User: The target is the bacterial transcriptional regulator MntR: MAITEAVENYLETILILSKKQPDVHAIDICSYLGYSRPTVSIILKKMKDEGLVTVDNDNHIRLTDSGLEVAERIYDRHEILSEFFEFLGVDRDTAAEDACKVEHDLSPATFRLLKEHYLKISGENKGE

The starting minibinder is: HSDDDIDDIIAAFAILLAILKAIAKRKADSGDEKRYKSLKEVLKRLTKAFKKRMKNKKKDDDDDDDEDKEKFKKLS

Where do they meet?

Model: Two binder helices cover a hydrophobic patch around the target's F84, F85, F87 and L88. The first also reaches target L114 and H117, while binder K27, R35 and R45 form salt bridges with the target's E5, D98 and D105. All structures and binding effects here are computed, not measured. Each round mutates the template, the best binder so far.

User: Should I expect L46→M/A49→K to boost binding?

Model: No, expect a steep decline. Binder L46 rests on target F85, and methionine extends to L88, V90 and D98 as well. Lysine adds target L88 to alanine's contact with G89. The longer side chains may crowd this patch, though the contacts alone don't explain the loss. The starting design remains the template.

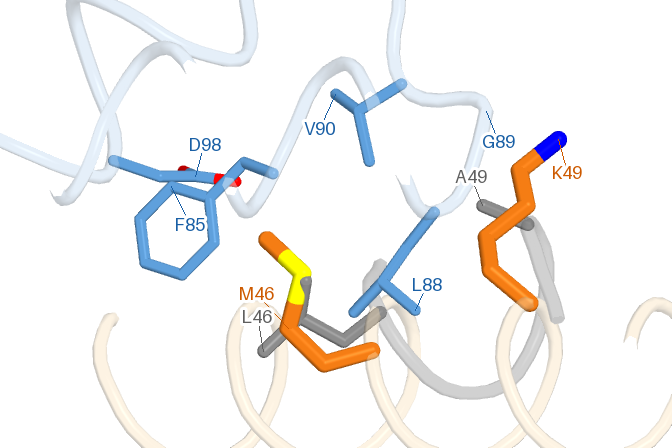
L46→M/A49→K near target F85, L88, G89, V90 and D98, with old side chains gray, new ones orange and target residues blue. Only one of the repeated predictions is pictured each time, with dashes for its possible hydrogen bonds; the discussion ignores those that don't recur across predictions.

User: Is A12→G/I15→V deleterious to binding?

Model: No, it is predicted to be advantageous. Glycine only grazes target F84, where alanine sat, and valine keeps isoleucine's contact with target H117. Binder L20 and V42 now reach target F85, and binder L46 reaches L88. Trimming the first helix may let both helices settle more snugly. Both mutations enter the template.

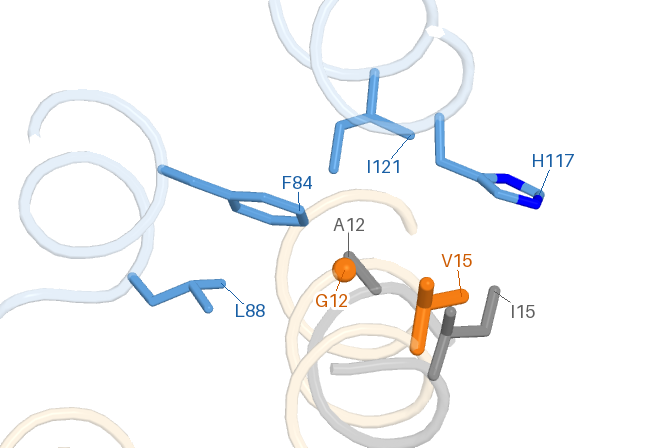
A12→G/I15→V beside target F84, L88, H117 and I121.

User: Does D8→E/V42→Q make the association less stable?

Model: Yes, it is predicted to be far less stable, with no reliable bound arrangement. In the template, D8 touches target I121, and V42 fits among target F85, D98 and K101. A longer, polar glutamine may suit that spot poorly, but its effect can't be separated from the glutamate's.

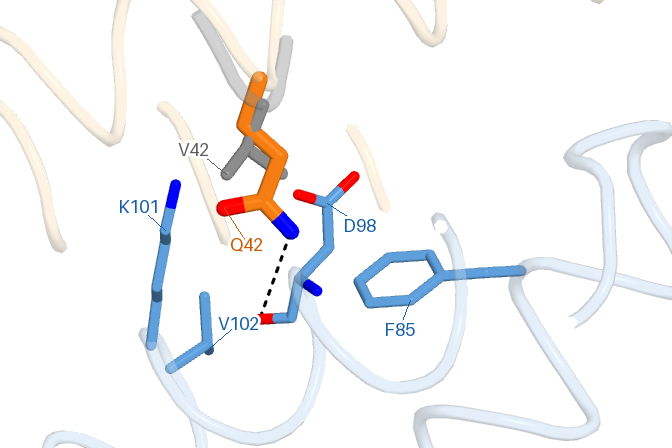
V42→Q with target F85, D98, K101 and V102.

User: In what direction, if any, would I23→F/L39→V move binding?

Model: Sharply downward, by prediction. The template's I23 lies against target D105, and its L39 skims target K101 and V102. The variant can't be placed with confidence, so it is only a guess that the ring is too bulky or the valine too short.

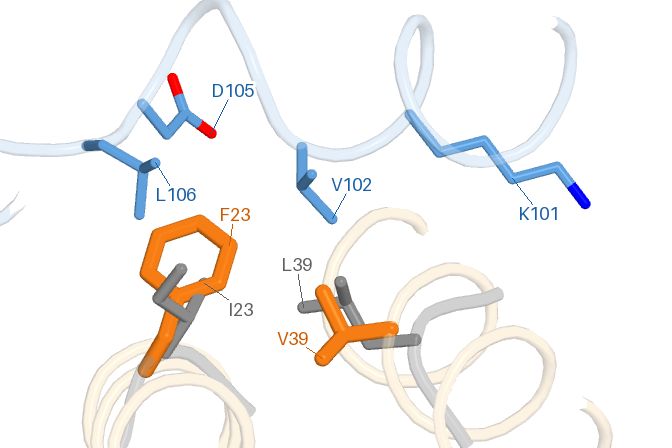
I23→F/L39→V near target K101, V102, D105 and L106.

User: Could I9→L/A11→S give the binder a tighter hold?

Model: Yes, a tighter hold is predicted. Leucine stays on target F87, as isoleucine did. Alanine had no lasting partner, whereas serine hydrogen-bonds to target H117, and binder F50 now meets target L88. The new bond plausibly helps, though leucine may contribute too. Both mutations join the template.

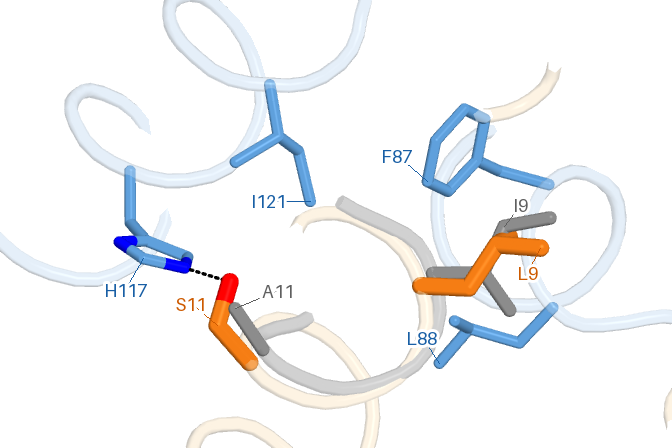
I9→L/A11→S with target F87, L88, H117 and I121.

User: Can the D4→R/D8→L variant out-bind the template?

Model: No, it ties in the predictions, so the template stands. Position 4, a loop residue previously without a steady partner, gains a salt bridge to target E128. Leucine at 8 keeps the contact with target I121 but gives up aspartate's bridge to target K126. The two changes may cancel, or both may matter little.

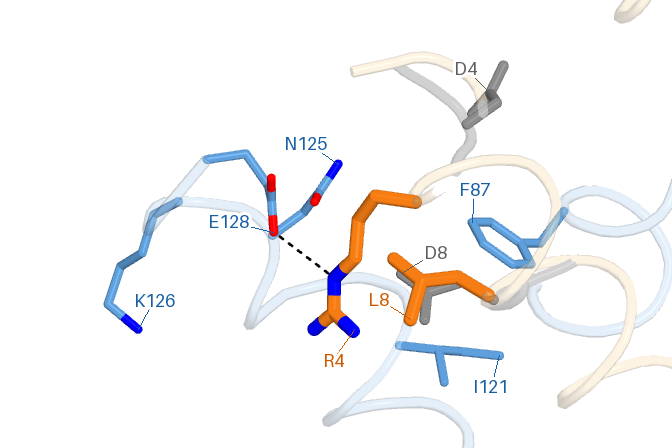
D4→R/D8→L near target I121, K126 and E128.

User: Should I expect L16→W/R35→A to boost binding?

Model: No, expect a decline. Binder L16 nestles among target F84, F85 and L88. Tryptophan adds L81, V102 and L114, but binder F13 loses target L88, and binder L20 and V42 lose F85, as though the ring props the helices away. Alanine also removes R35's salt bridges to target E5 and D105, so either mutation could be responsible.

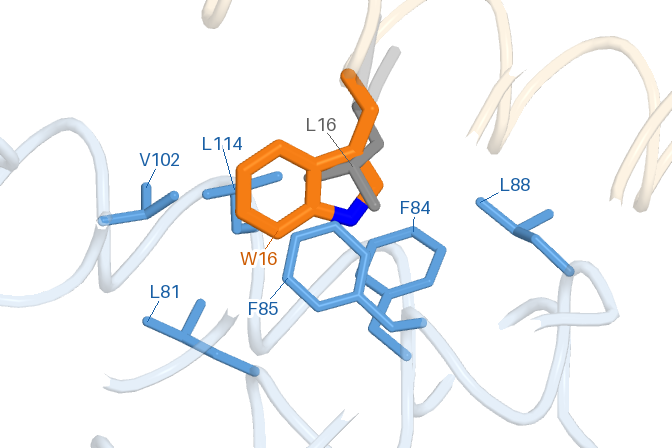
L16→W among target L81, F84, F85, L88, V102 and L114.

User: Is L39→F/R53→K deleterious to binding?

Model: No, it is predicted to be neutral, and the template is unchanged. Phenylalanine makes fuller contact with target V102 and D105 than leucine did. Lysine trades arginine's hydrogen bond to the backbone of target F87 for contact with L88 and G89. That bond seems dispensable, unless the ring compensates.

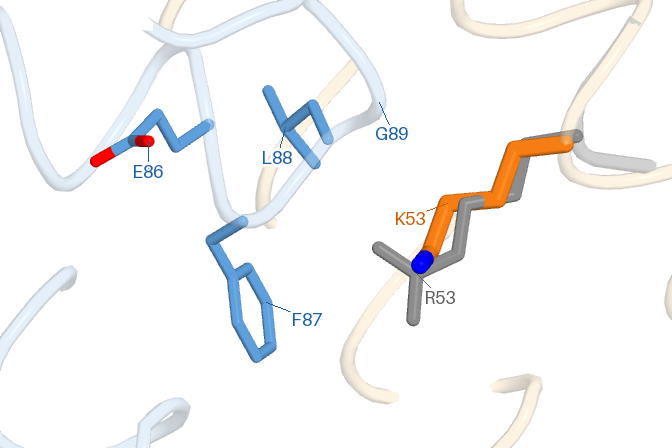
R53→K beside target E86, F87, L88 and G89.

User: Does L16→M/R53→K make the association less stable?

Model: No, predicted stability is about the same, so neither is adopted. Methionine keeps leucine's target partners and adds L81, although binder F13 loses target L88. Lysine behaves as in the previous round. A flexible hydrophobic chain near leucine's size apparently fits at 16.

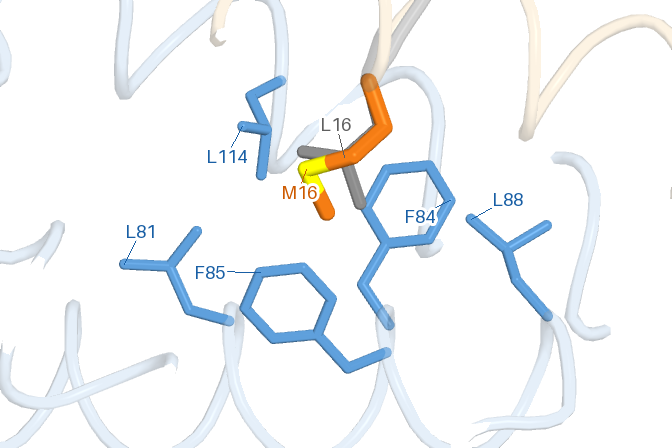
L16→M among target L81, F84, F85, L88 and L114.

User: In what direction, if any, would L46→Y/F50→M move binding?

Model: Downward, and the predicted drop is large. Tyrosine keeps target F85 and L88, reaches V90 and hydrogen-bonds to D98. However, methionine loses F50's contact with target L88, binder L20 and V42 leave F85, and binder A49 leaves G89. One new hydrogen bond seems poor compensation for disturbed hydrophobic packing.

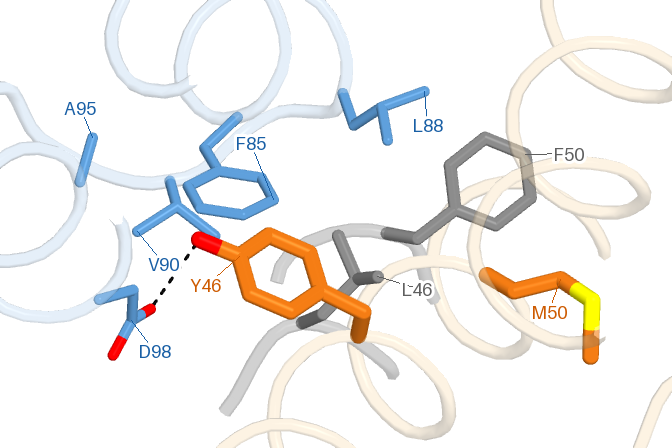
L46→Y/F50→M with target F85, L88, V90 and D98.

User: Could D4→E/L20→H give the binder a tighter hold?

Model: No, the predicted hold is much looser, and no dependable complex emerges. The template's D4 has no steady partner, while its L20 sits against target F85 and V102. Placing polar histidine on that greasy surface is the likelier cause.

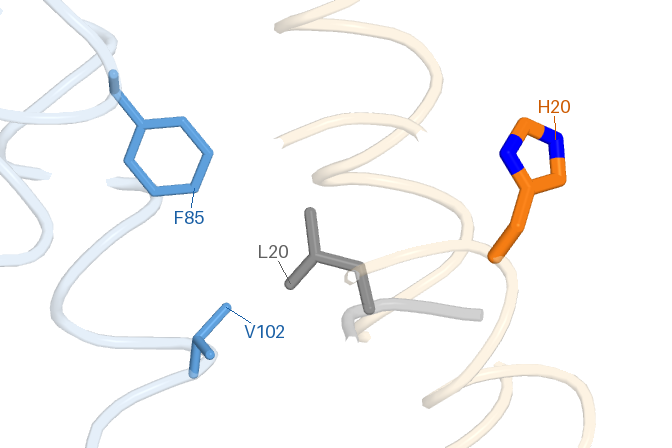
L20→H, laid onto the template's pose, beside target F85 and V102.

User: Can the V15→S/R53→M variant out-bind the template?

Model: No, it is predicted to fall far short. Serine hydrogen-bonds to target H117, where valine made nonpolar contact, while binder S11 loses its own bond to that histidine. Methionine touches target L88 but can't bond to the F87 backbone. Polar contacts appear around target K101 and D105, yet binder D8 loses target I121 and binder L16 loses L88, suggesting a shifted, poorer fit.

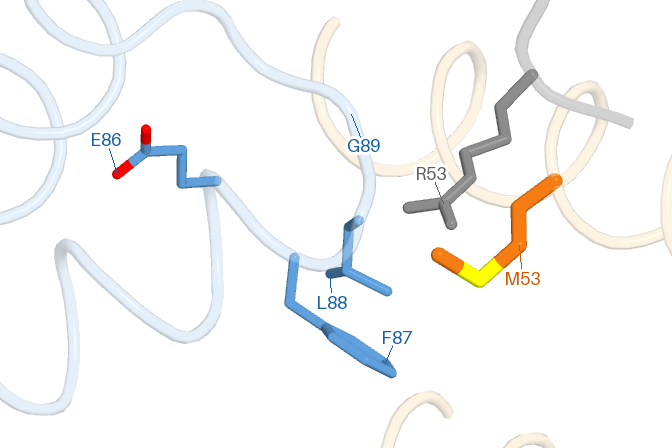
R53→M near target E86, F87, L88 and G89.

User: Should I expect L9→M/R53→Q to boost binding?

Model: No, expect no real change, which leaves the template in place. Methionine covers target F87 as leucine does. Glutamine preserves the hydrogen bond to that residue's backbone and also touches G89, so position 53 appears not to need a positive charge.

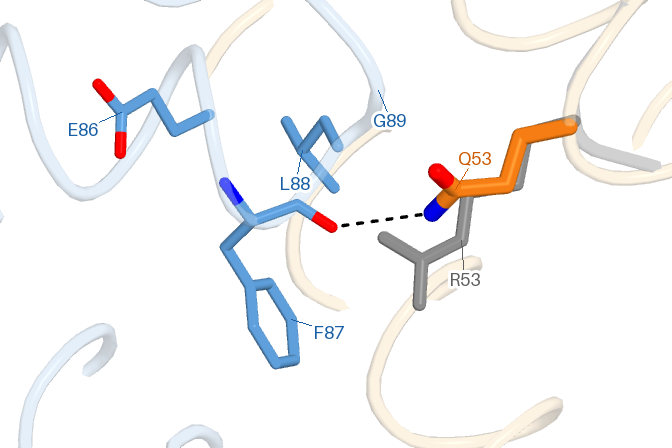
R53→Q near target E86, F87, L88 and G89.

User: Is V15→F/R35→K deleterious to binding?

Model: No, it is neutral by prediction, and the template stays. Phenylalanine retains target H117 and extends to L113 and L114. Lysine keeps both salt bridges, to target E5 and D105, and adds a hydrogen bond to the K101 backbone. Each preserves the old residue's chemistry, and the extra contacts bring no evident gain.

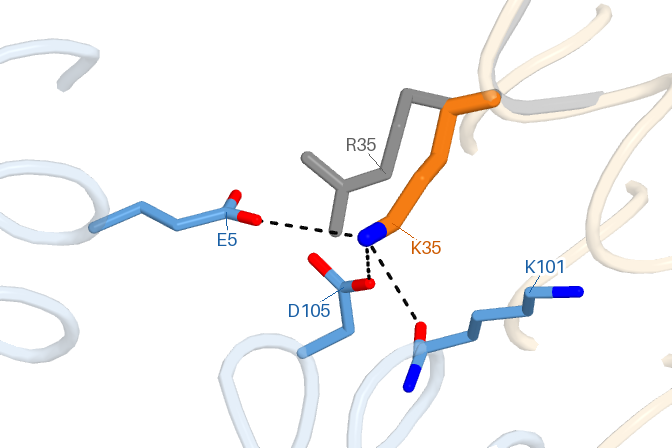
R35→K with target E5, K101 and D105.

User: Does L16→Y/R53→W make the association less stable?

Model: Yes, much less stable in the predictions, which yield no trustworthy pose. Tyrosine would bring a ring and a hydroxyl into leucine's place among target F84, F85 and L88, while tryptophan replaces the arginine bonded to the F87 backbone. Crowding at 16 would fit the earlier tryptophan result there, but neither mutation is isolated.

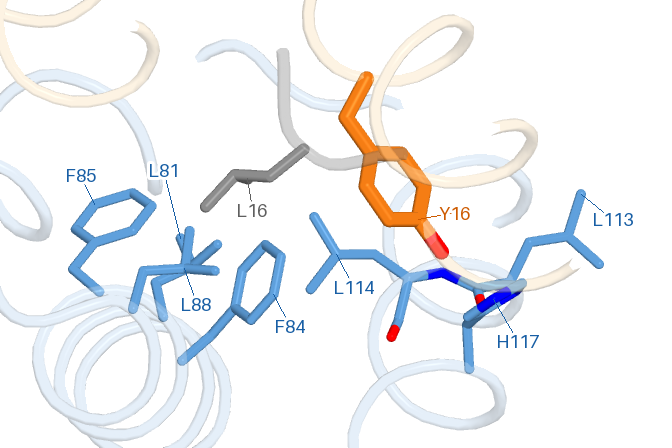
L16→Y among target L81, F84, F85, L88, L114 and H117.

User: In what direction, if any, would L16→P/R53→Y move binding?

Model: Steeply downward, according to the predictions. Proline retains only F84 of leucine's target partners and probably distorts the helix, since it lacks a backbone NH. Tyrosine loses the bond to target F87 and finds no lasting substitute. Binder L20 also slips off target F85, and binder D8 off I121.

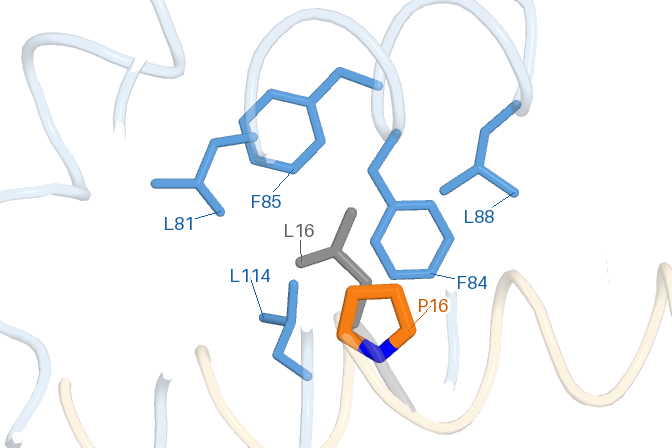
L16→P with target L81, F84, F85, L88 and L114.

User: Could L20→P/R35→F give the binder a tighter hold?

Model: No, a far looser hold is expected, with no credible bound structure. Proline replaces the leucine covering target F85 and V102 and may kink the helix. Phenylalanine can't form arginine's salt bridges with target E5 and D105. Either could be enough.

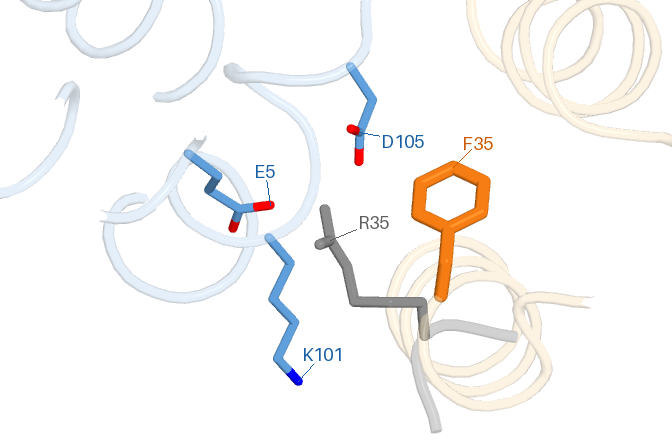
R35→F near target E5, K101 and D105.

User: Can the G12→L/R35→N variant out-bind the template?

Model: No, it falls far short in the predictions. Leucine presses against target F84, H117, Y118 and I121, where glycine made only glancing contacts. Its binder neighbours let go: L9 loses target F87, and S11 and V15 lose H117. Leucine seems to act as a wedge, though asparagine also forfeits both salt bridges at 35.

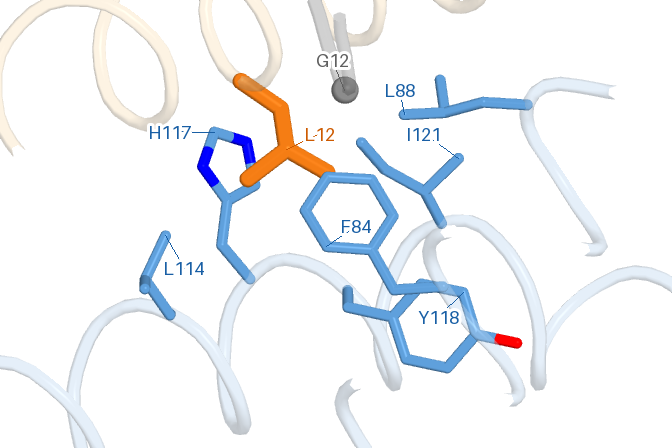
G12→L among target F84, H117, Y118 and I121.

User: Should I expect D8→Q/L46→D to boost binding?

Model: No, expect a large decline. Glutamine keeps target I121 but loses the bridge to K126, a loss tolerated in D4→R/D8→L. Aspartate at 46 gives up target L88 and puts a negative charge beside F85 and V90, close to the like-charged D98. That mismatch is the likelier cause. Binder L16 also loses target F84, and binder L20 and V42 lose F85.

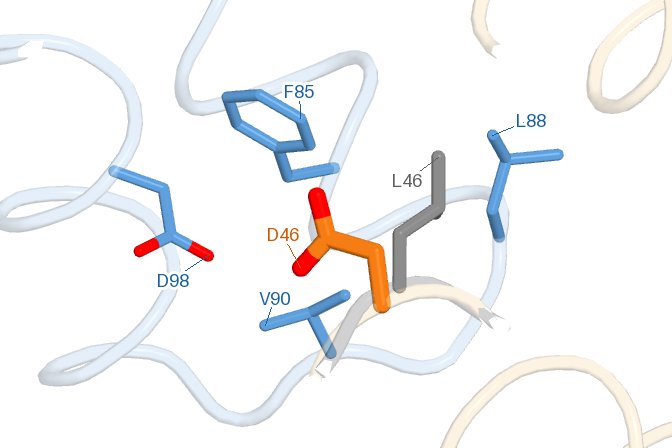
L46→D near target F85, L88, V90 and D98.

User: Which design comes out best?

Model: The template carrying I9→L/A11→S/A12→G/I15→V, which is predicted to bind better than the start through a confidently modelled interface: HSDDDIDDLISGFAVLLAILKAIAKRKADSGDEKRYKSLKEVLKRLTKAFKKRMKNKKKDDDDDDDEDKEKFKKLS

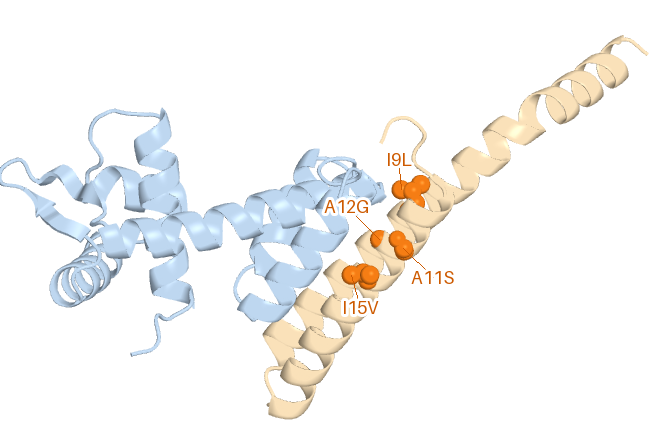
The final complex, with the target pale blue, the binder pale orange and side chains that differ from the start as orange spheres.

User: What does this target want from a binder?

Model: The predictions favor medium-sized hydrophobic side chains over the target's F84, F85, L88 and V102: leucine or methionine at binder position 16, leucine at 20 and 46, and valine at 42, flanked by F13 and F50. Along the first helix, they favor leucine or methionine at 9 against target F87, serine at 11 to bond with H117, glycine at 12 and a hydrophobic residue at 15. Arginine or lysine at 35 suits target E5 and D105, while 53 accepts arginine, lysine or glutamine.

They argue against bulk at 12, aromatic rings at 16, proline in the first helix, polar residues at 20 or 42, longer or acidic residues at 46, and losing the charge at 35. Because the mutations come in pairs, each of these assignments is an inference. Overall, extra contacts at one position seem to count for less than keeping both helices seated on the hydrophobic patch.